Side-chain replacements in an antibody Fv modelled against an acylphosphatase

The target is an acylphosphatase from Oleidesulfovibrio: MKSLHLIVTGNVEQGYFLAWVYDHAVVLGLNGWVRRIETGRAELLAQGNDGGLEKLKVLLKQGGPATGILDVKAAWIDYDTVYDGFEMR

The starting antibody Fv is: VH: DVQLVESGGGLVQPGGSRKLSCSASGFTIRKSEMHWVRQAPEKGLEWVAYISLGEGYVYYADTVKGRFTISRDDPKNTLFLQMTSLRSEDTAMYYCVRNDFRANGETSYFWGQGTTLTVSS VL: DIVMTQATSSVPVTPGESVSISCRSSKSLLLGNGNAPLYWFLQRPGQSPQLLIYRASNRYSGVPDRFSGSGSGTAFTLTISRLEAEDVGVYYCMQDSEAPYTFGAGTKLELK

The predicted pose of the binder on its target:
């Protein structure tokens, strides 16, 4: 399944960053997950319609929940798992 | 069946180099989170390195940063750990480990059998 | 770095008894959804580690129901009810909340 993989660099330390991503993914009808990987970095895997995925990417590139996002690296991947909801992991 | 088979260990002198391999089957390593974890003789577990799915974001433990490189060959479904400037404290069993976050929220950590590296003069 | 502390290094045990193993993290592992990225592994003598419990309290597929995990935040417990002889080995807790991923020092269960 075509999926969007993102690495987000910046102010992602707080649990509210994960919750912000969760809330927006749900509103956009997206499935997948978000998690923190290290200080200043988070990882997302998102699935859904192309419009929703592009909007999520744009929202993150514009600064996310605050102006603290410094970089968003995005790539498409043909992913085997099909998620049925969006999860903070 | 998921299977992870490590190889490439053995005896190496201090300051030497060695490349460990992990042959994966039953899944596509590009689509999994992959790790190296080591265990010194009669000691606990120490996480060494991580490579993300997809384009392969990497992270290293401070104890190996600058000396070790994690990588993978996606067509061969094989994970590597290139080690340089080896020290006696690098002597350990090295495990290849897969992390899989499944659609039902179940999280799997599956370990290979390990390969032993001995750094000794 | 998140430090994982298993205060007890060894516990002599007898088959049939109930045993609890503690693990503490130096930082809260609690996520906004109530989950904690805390794992329990068993390493039997001469074997590689195997997963018992994922996300603090969930038994991995195929793990006997005598194993249970509990706790949240910074304090976690693995409980083995009606211990069997094959349950001897070293138990490790681990966090994957953030890299570097870290393990406790291990708690060895061994027969009296």
């Amino acid at each position: 399944m075509k999926s969007l993989h993102l690495i987000v660099t910046g102010n992602v330390e707080q649990g509210y960053f994960l919750a912000w991503v969760y809330d927006h993914a749900v509103v956009l009808g997206l499935n997948g997950w978000v998690r923190r990987i290290e200080t200043g970095r988070a990882e997302l895997l998102a699935q859904g319609n192309d419009g929703g995925l592009e909007k999520l990417k744009v929202l993150l590139k514009q600064g996310g929940p605050a102006t603290g996002i410094l970089d968003v690296k995005a790539a498409w991947i043909d992913y085997d798992t099909v998620y049925d909801g969006f999860e903070m992991r | 069946d998921v299977q992870l088979v490590e190889s490439g260990g053995g005896l190496v002198q201090p300051g030497g180099s060695r490349k460990l391999s992990c042959s994966a089957s039953g899944f596509t390593i590009r689509k999994s989170e992959m790790h190296w974890v080591r265990q010194a003789p009669e000691k606990g577990l120490e996480w060494v390195a991580y490579i993300s799915l997809g384009e392969g974001y990497v992270y290293y433990a401070d104890t190996v940063k600058g000396r070790f490189t994690i990588s993978r060959d996606d067509p061969k479904n094989t994970l590597f750990l290139q080690m340089t400037s080896l020290r006696s404290e690098d002597t350990a069993m090295y495990y290849c480990v897969r992390n899989d976050f499944r659609a039902n929220g179940e999280t799997s950590y599956f370990w290979g059998q390990g390969t032993t590296l001995t750094v000794s003069s | 770095d998140i430090v994982m502390t298993q205060a007890t290094s060894s516990v002599p045990v007898t088959p049939g008894e109930s045993v609890s193993i503690s693990c503490r993290s130096s930082k809260s592992l609690l996520l906004g959804n109530g989950n904690a990225p805390l794992y329990w592994f068993l390493q039997r003598p001469g074997q590689s580690p195997q997963l018992l419990i994922y996300r603090a309290s969930n038994r991995y597929s195929g793990v006997p129901d005598r194993f249970s995990g509990s706790g949240s935040g910074t304090a976690f417990t693995l409980t083995i009810s009606r211990l069997e002889a094959e349950d001897v080995g070293v138990y490790y807790c681990m966090q994957d909340s953030e890299a570097p991923y870290t393990f406790g020092a291990g708690t060895k269960l061994e027969l009296k």

Residues are numbered sequentially along each chain, and binder residues are labelled heavy or light. All structures and changes in binding here come from computation rather than experiment.

The site consists mostly of strands and loops. It includes the target's stretch from Trp33 to Glu43, rich in arginine and glutamate, its acidic run from Asp78 to Asp84, and its tail, ending at Arg89. Each mutant is built on and compared with the working design, the best so far.

We begin with light p.Leu31Ser, in CDR-L1, where the leucine rests against target Arg89. Within the binder, this change is predicted to decrease affinity. Serine finds no stable partner, the pose shifts, and light Asn33 stops packing on target Met88. Serine is probably too small to support the target's tail.

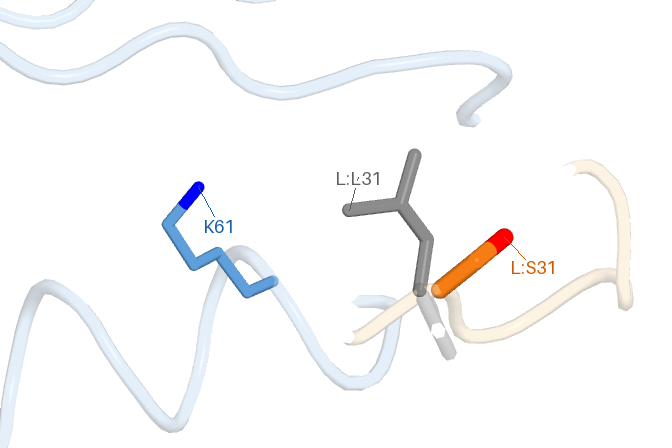
Light p.Leu31Ser near target Lys61, with the old binder overlaid on the new pose, the old side chain gray, the new one orange and target residues blue. Here and below, any dashes link polar atoms that lie close in one sampled model; the text follows the consensus of the predictions, so the two can differ.

Heavy p.Glu33Asn replaces a CDR-H1 glutamate that forms salt bridges with target Arg35 and Arg89, although it lies close to target Glu43. Its predicted effect is to weaken binding greatly. Asparagine only grazes target Arg35 and Glu43, and heavy Asn99 loses its hydrogen bond to Arg89. Pairing with the arginines appears to outweigh any repulsion from the neighboring acid.

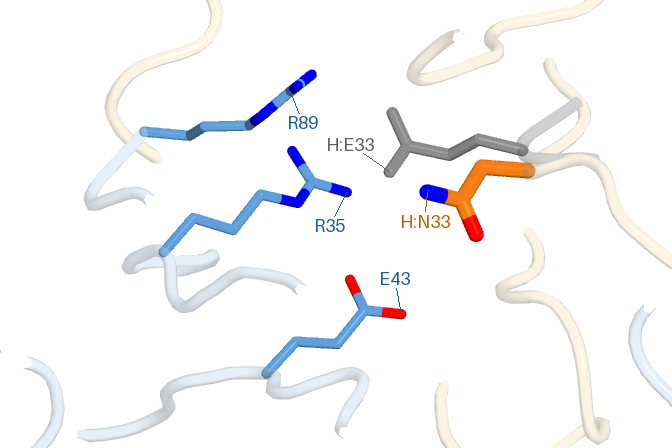
Heavy p.Glu33Asn with target Arg35, Glu43 and Arg89.

In CDR-H3, heavy p.Phe101Gln replaces a ring that sits against target Trp33, Tyr83, Glu87 and Arg89, while its backbone hydrogen-bonds to Tyr83. For this variant, computed affinity declines. The pose shifts, glutamine bonds to target Thr9 instead, and heavy Leu53 and Tyr57 lose contacts. The ring may help hold the original orientation.

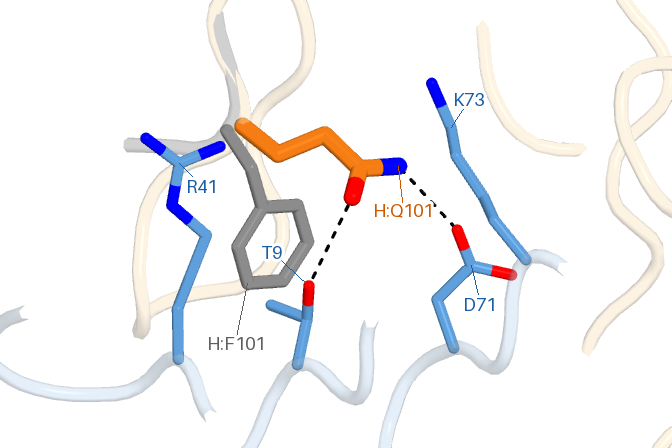
Heavy p.Phe101Gln with target Thr9, Arg41, Asp71 and Lys73, the old binder overlaid on the new pose.

Further along that loop, heavy p.Ala103Asn replaces an alanine that just brushes target Thr81, Val82 and Tyr83. The change increases predicted affinity and enters the working design. Asparagine packs on target Tyr83 and hydrogen-bonds to both the backbone and side chain of Asp84. Its short amide seems well placed to reach polar groups that a methyl cannot use.

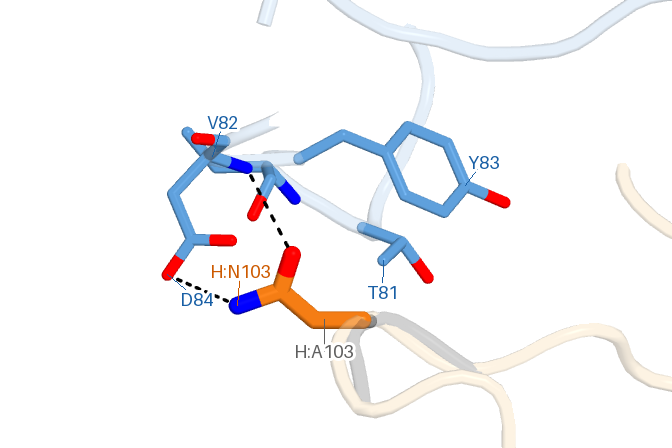
Heavy p.Ala103Asn with target Thr81, Val82, Tyr83 and Asp84.

Light p.Tyr101Asn replaces a CDR-L3 tyrosine that hydrogen-bonds to target Arg35. This is expected to weaken binding. Asparagine makes no lasting contact, the pose moves, and the backbone hydrogen bond between light Ala99 and target Ile37 disappears. Polarity without the tyrosine's reach is apparently insufficient.

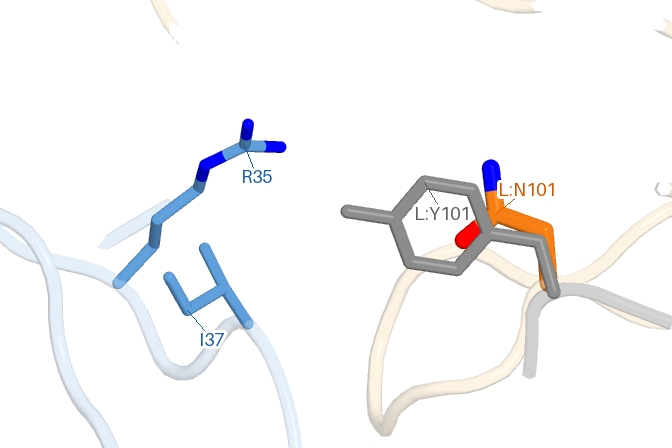
Light p.Tyr101Asn with target Arg35 and Ile37.

Heavy p.Asn103Gln lengthens the amide that engages target Tyr83 and Asp84. Here the modelled affinity falls sharply. Glutamine packs on target Val82 and bonds to its backbone instead. Heavy Lys31 also loses its bond to the backbone of target Asp78, and light Arg55 its salt bridge with target Glu87. One extra methylene seems to misplace the amide and disturb the wider interface.

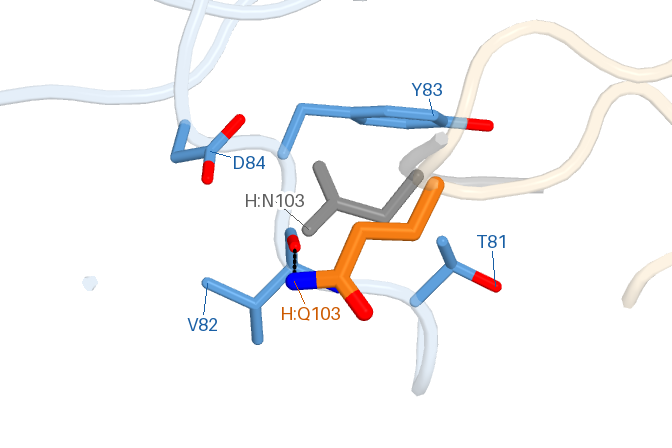
Heavy p.Asn103Gln with target Thr81, Val82, Tyr83 and Asp84.

Heavy p.Phe101Asn returns to the ring lying against target Trp33, Tyr83, Glu87 and Arg89. The change does not appreciably alter predicted affinity, and the phenylalanine stays. The binder adopts a different pose, with asparagine against target Arg41. The tie therefore compares two binding modes and does not show that asparagine can do the ring's job.

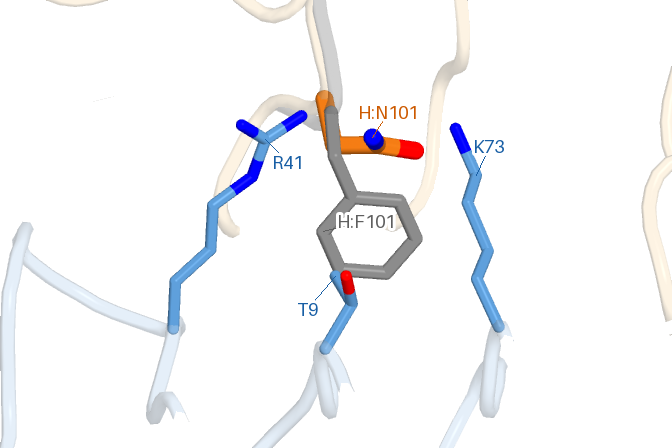
Heavy p.Phe101Asn with target Thr9, Arg41 and Lys73, the old binder overlaid on the new pose.

Heavy p.Glu33Ser puts a small hydroxyl side chain in place of the acid bridging target Arg35 and Arg89. The computed effect is a severe weakening of binding. The complex cannot be placed reliably, so there are no new contacts to interpret. Both neutral replacements are shorter than glutamate, so its charge, its reach or both may be needed.

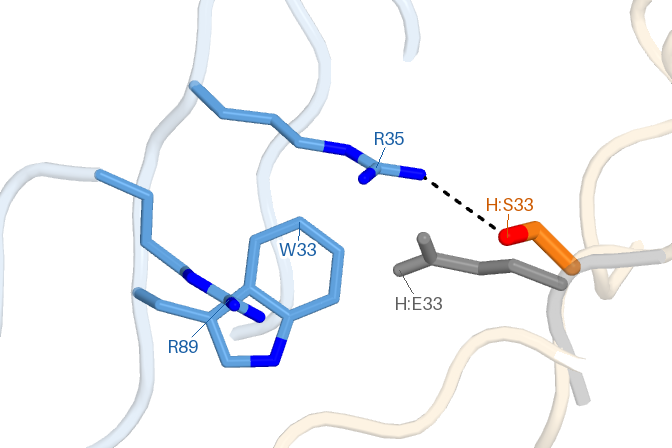
Heavy p.Glu33Ser with target Trp33, Arg35 and Arg89.

Light p.Leu31Tyr enlarges the side chain resting on target Arg89. For this mutant, predicted affinity declines. Tyrosine still packs on target Arg89, bonds to its backbone and reaches target Leu18, so the contacts do not explain the loss. With serine also worse, a medium-sized aliphatic group may simply fit best.

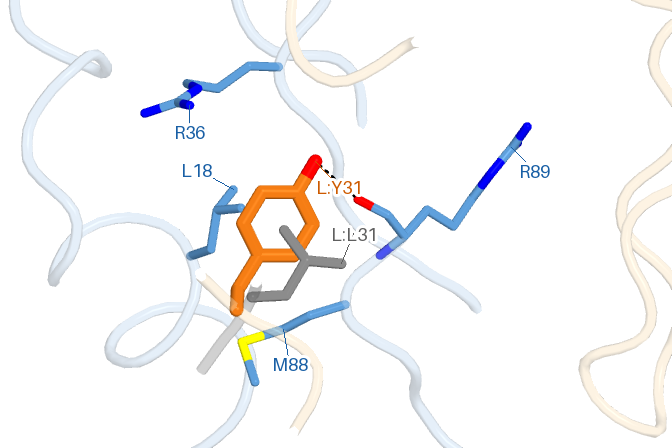
Light p.Leu31Tyr with target Leu18, Arg36, Met88 and Arg89.

Heavy p.Asp100Arg reverses the charge of a CDR-H3 residue with no consistent target contact. The change is predicted to increase affinity, and it joins heavy Asn103 in the working design. Arginine forms a salt bridge with target Asp80 and a hydrogen bond with Thr81. Heavy Lys31 gains packing on target Tyr79, while heavy Asn99 releases target Arg89. A long cation plausibly suits this acidic loop better than another acid.

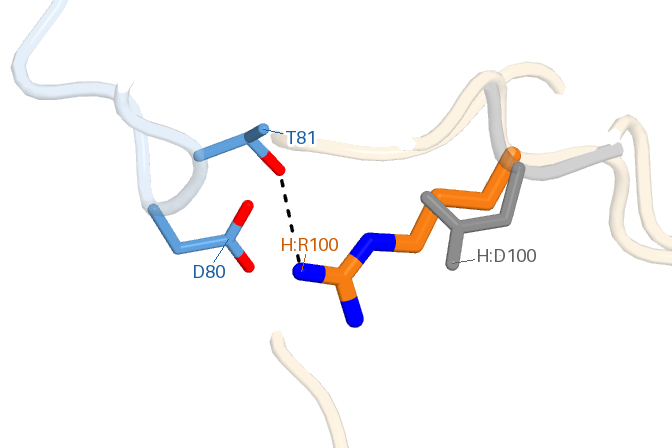
Heavy p.Asp100Arg with target Asp80 and Thr81.

Light p.Gly32Ala adds a methyl where glycine scarcely meets target Met88. This leaves modelled binding about as it is, and glycine is retained. Alanine does pack on the methionine, but the added contact seems too small to matter.

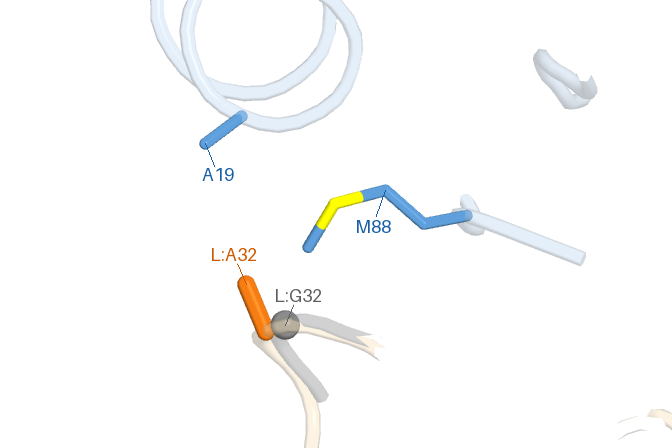
Light p.Gly32Ala with target Ala19 and Met88.

Heavy p.Asn103Glu puts an acid in place of the amide that packs on target Tyr83 and bonds to Asp84. The expected affinity declines. Glutamate keeps the packing but loses the hydrogen bonds, probably because it is too long and a carboxylate cannot donate them. Charge repulsion cannot be the whole story, since neutral glutamine is also unfavorable.

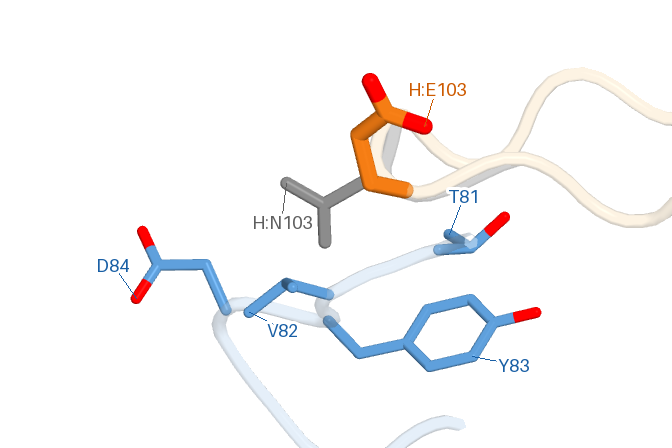
Heavy p.Asn103Glu with target Thr81, Val82, Tyr83 and Asp84.

In CDR-H2, heavy p.Leu53His replaces a leucine now nestled against target His5, Trp33 and Tyr79. The change greatly decreases computed affinity. Histidine keeps target Tyr79 and picks up Ile77, but leaves His5 and Trp33. Heavy Arg100 loses target Asp80 and Thr81, although heavy Arg98 takes over the salt bridge. A flat, polar ring probably fits this aromatic patch less well than branched leucine.

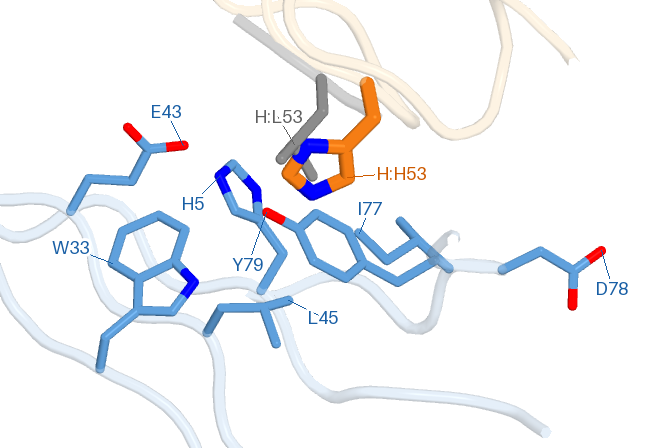
Heavy p.Leu53His with target His5, Trp33, Ile77 and Tyr79 among the residues drawn.

Heavy p.Arg30Met replaces a CDR-H1 arginine that only skims target Ile77. Binding is predicted to stay much as it is, so arginine remains. Methionine packs on the isoleucine, a reasonable hydrophobic pairing, but the position appears peripheral.

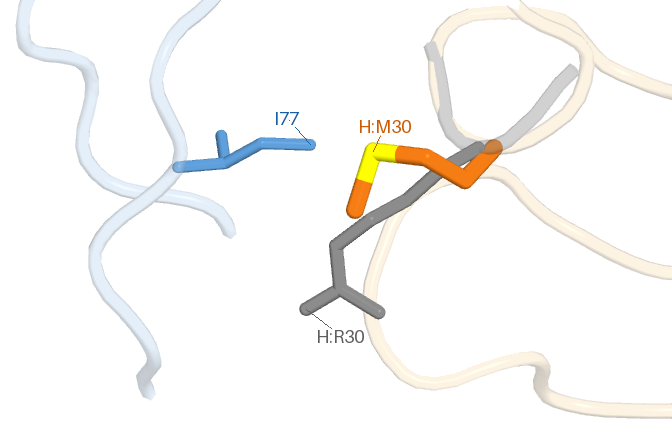
Heavy p.Arg30Met with target Ile77.

Heavy p.Tyr59Ile replaces a CDR-H2 tyrosine that leans on target Glu38. For this variant, predicted affinity improves, and isoleucine is carried forward with heavy Arg100 and Asn103. It packs on both target Ile37 and Glu38, and light Tyr101 gains a hydrogen bond to the Ile37 backbone. The compact hydrophobic side chain may let this strand settle more snugly between the two chains.

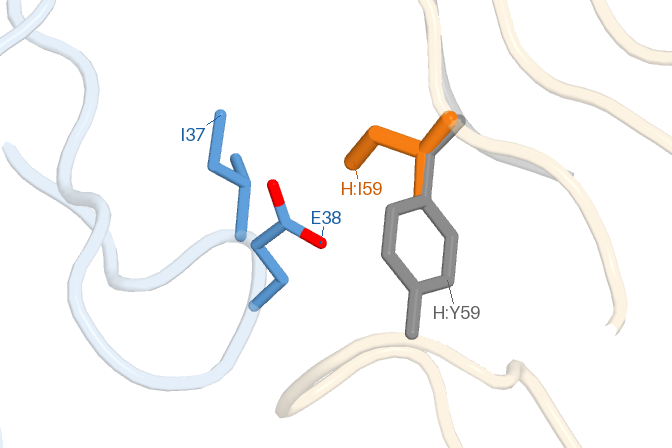
Heavy p.Tyr59Ile with target Ile37 and Glu38.

Light p.Ser97Tyr enlarges a CDR-L3 serine in marginal contact with target Arg36 and Ile37. The change makes little difference to expected affinity and is not kept. Tyrosine packs on target Arg36 and hydrogen-bonds to it; why this brings no clear gain is not evident from the contacts.

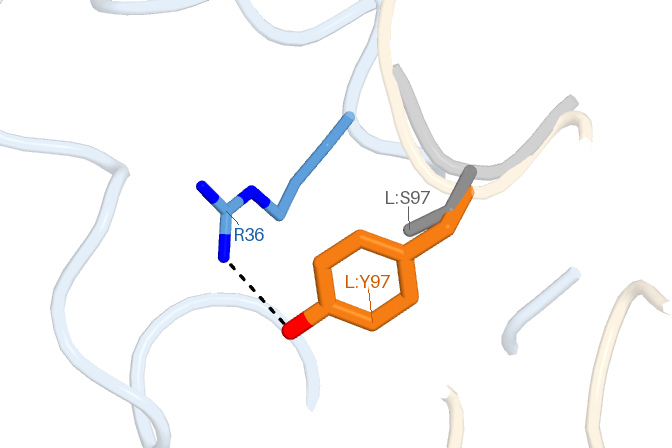
Light p.Ser97Tyr with target Arg36.

Heavy p.Phe101Thr puts a small branched residue where the ring meets target Trp33, Tyr83, Glu87 and Arg89. The modelled effect is to weaken binding. Threonine preserves the backbone bond to target Tyr83 and adds a hydrogen bond to Arg89, but the packing is gone. In this pose, polar bonds apparently cannot make up for the ring's broad surface.

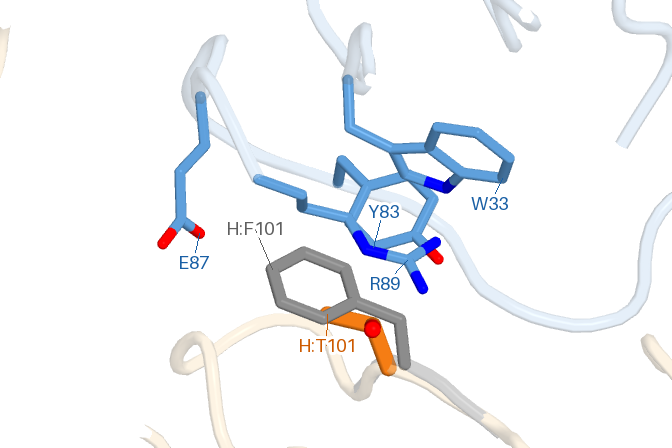
Heavy p.Phe101Thr with target Trp33, Tyr83, Glu87 and Arg89.

The best design overall is heavy p.Tyr59Ile + p.Asp100Arg + p.Ala103Asn, with the light chain unchanged. It is predicted to bind far better than the starting Fv, and its interface is modelled with confidence. In this final model, heavy Arg100 keeps its bond to target Thr81, while the salt bridge to Asp80 comes from heavy Lys31.

Its sequence is: VH: DVQLVESGGGLVQPGGSRKLSCSASGFTIRKSEMHWVRQAPEKGLEWVAYISLGEGYVIYADTVKGRFTISRDDPKNTLFLQMTSLRSEDTAMYYCVRNRFRNNGETSYFWGQGTTLTVSS VL: DIVMTQATSSVPVTPGESVSISCRSSKSLLLGNGNAPLYWFLQRPGQSPQLLIYRASNRYSGVPDRFSGSGSGTAFTLTISRLEAEDVGVYYCMQDSEAPYTFGAGTKLELK

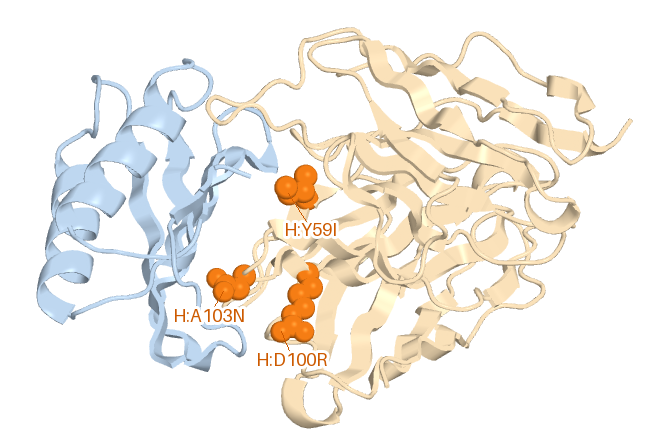
The final complex, with the target pale blue, the binder pale orange and the side chains that differ from the start as orange spheres.

The predictions favor a binder that matches the target's charges locally: glutamate at heavy 33 for target Arg35 and Arg89, arginine at heavy 100 beside the acidic loop, and asparagine's short amide at heavy 103 for target Asp84. For packing, they favor leucine at heavy 53, phenylalanine at heavy 101 in this pose, isoleucine at heavy 59 and leucine at light 31. Tyrosine at light 101 supplies the reach to bond to the strand carrying target Arg35 and Ile37. Heavy Lys31, Tyr50 and Tyr57 and light Arg55 and Glu98 also make polar contacts, but their importance is untested.

The models argue against short neutral residues at heavy 33, longer side chains at heavy 103, histidine at heavy 53, and shrinking or enlarging light Leu31. Extra contacts at heavy 30, light 32 and light 97 bring no clear predicted benefit, so a new contact alone is not enough reason to keep a replacement.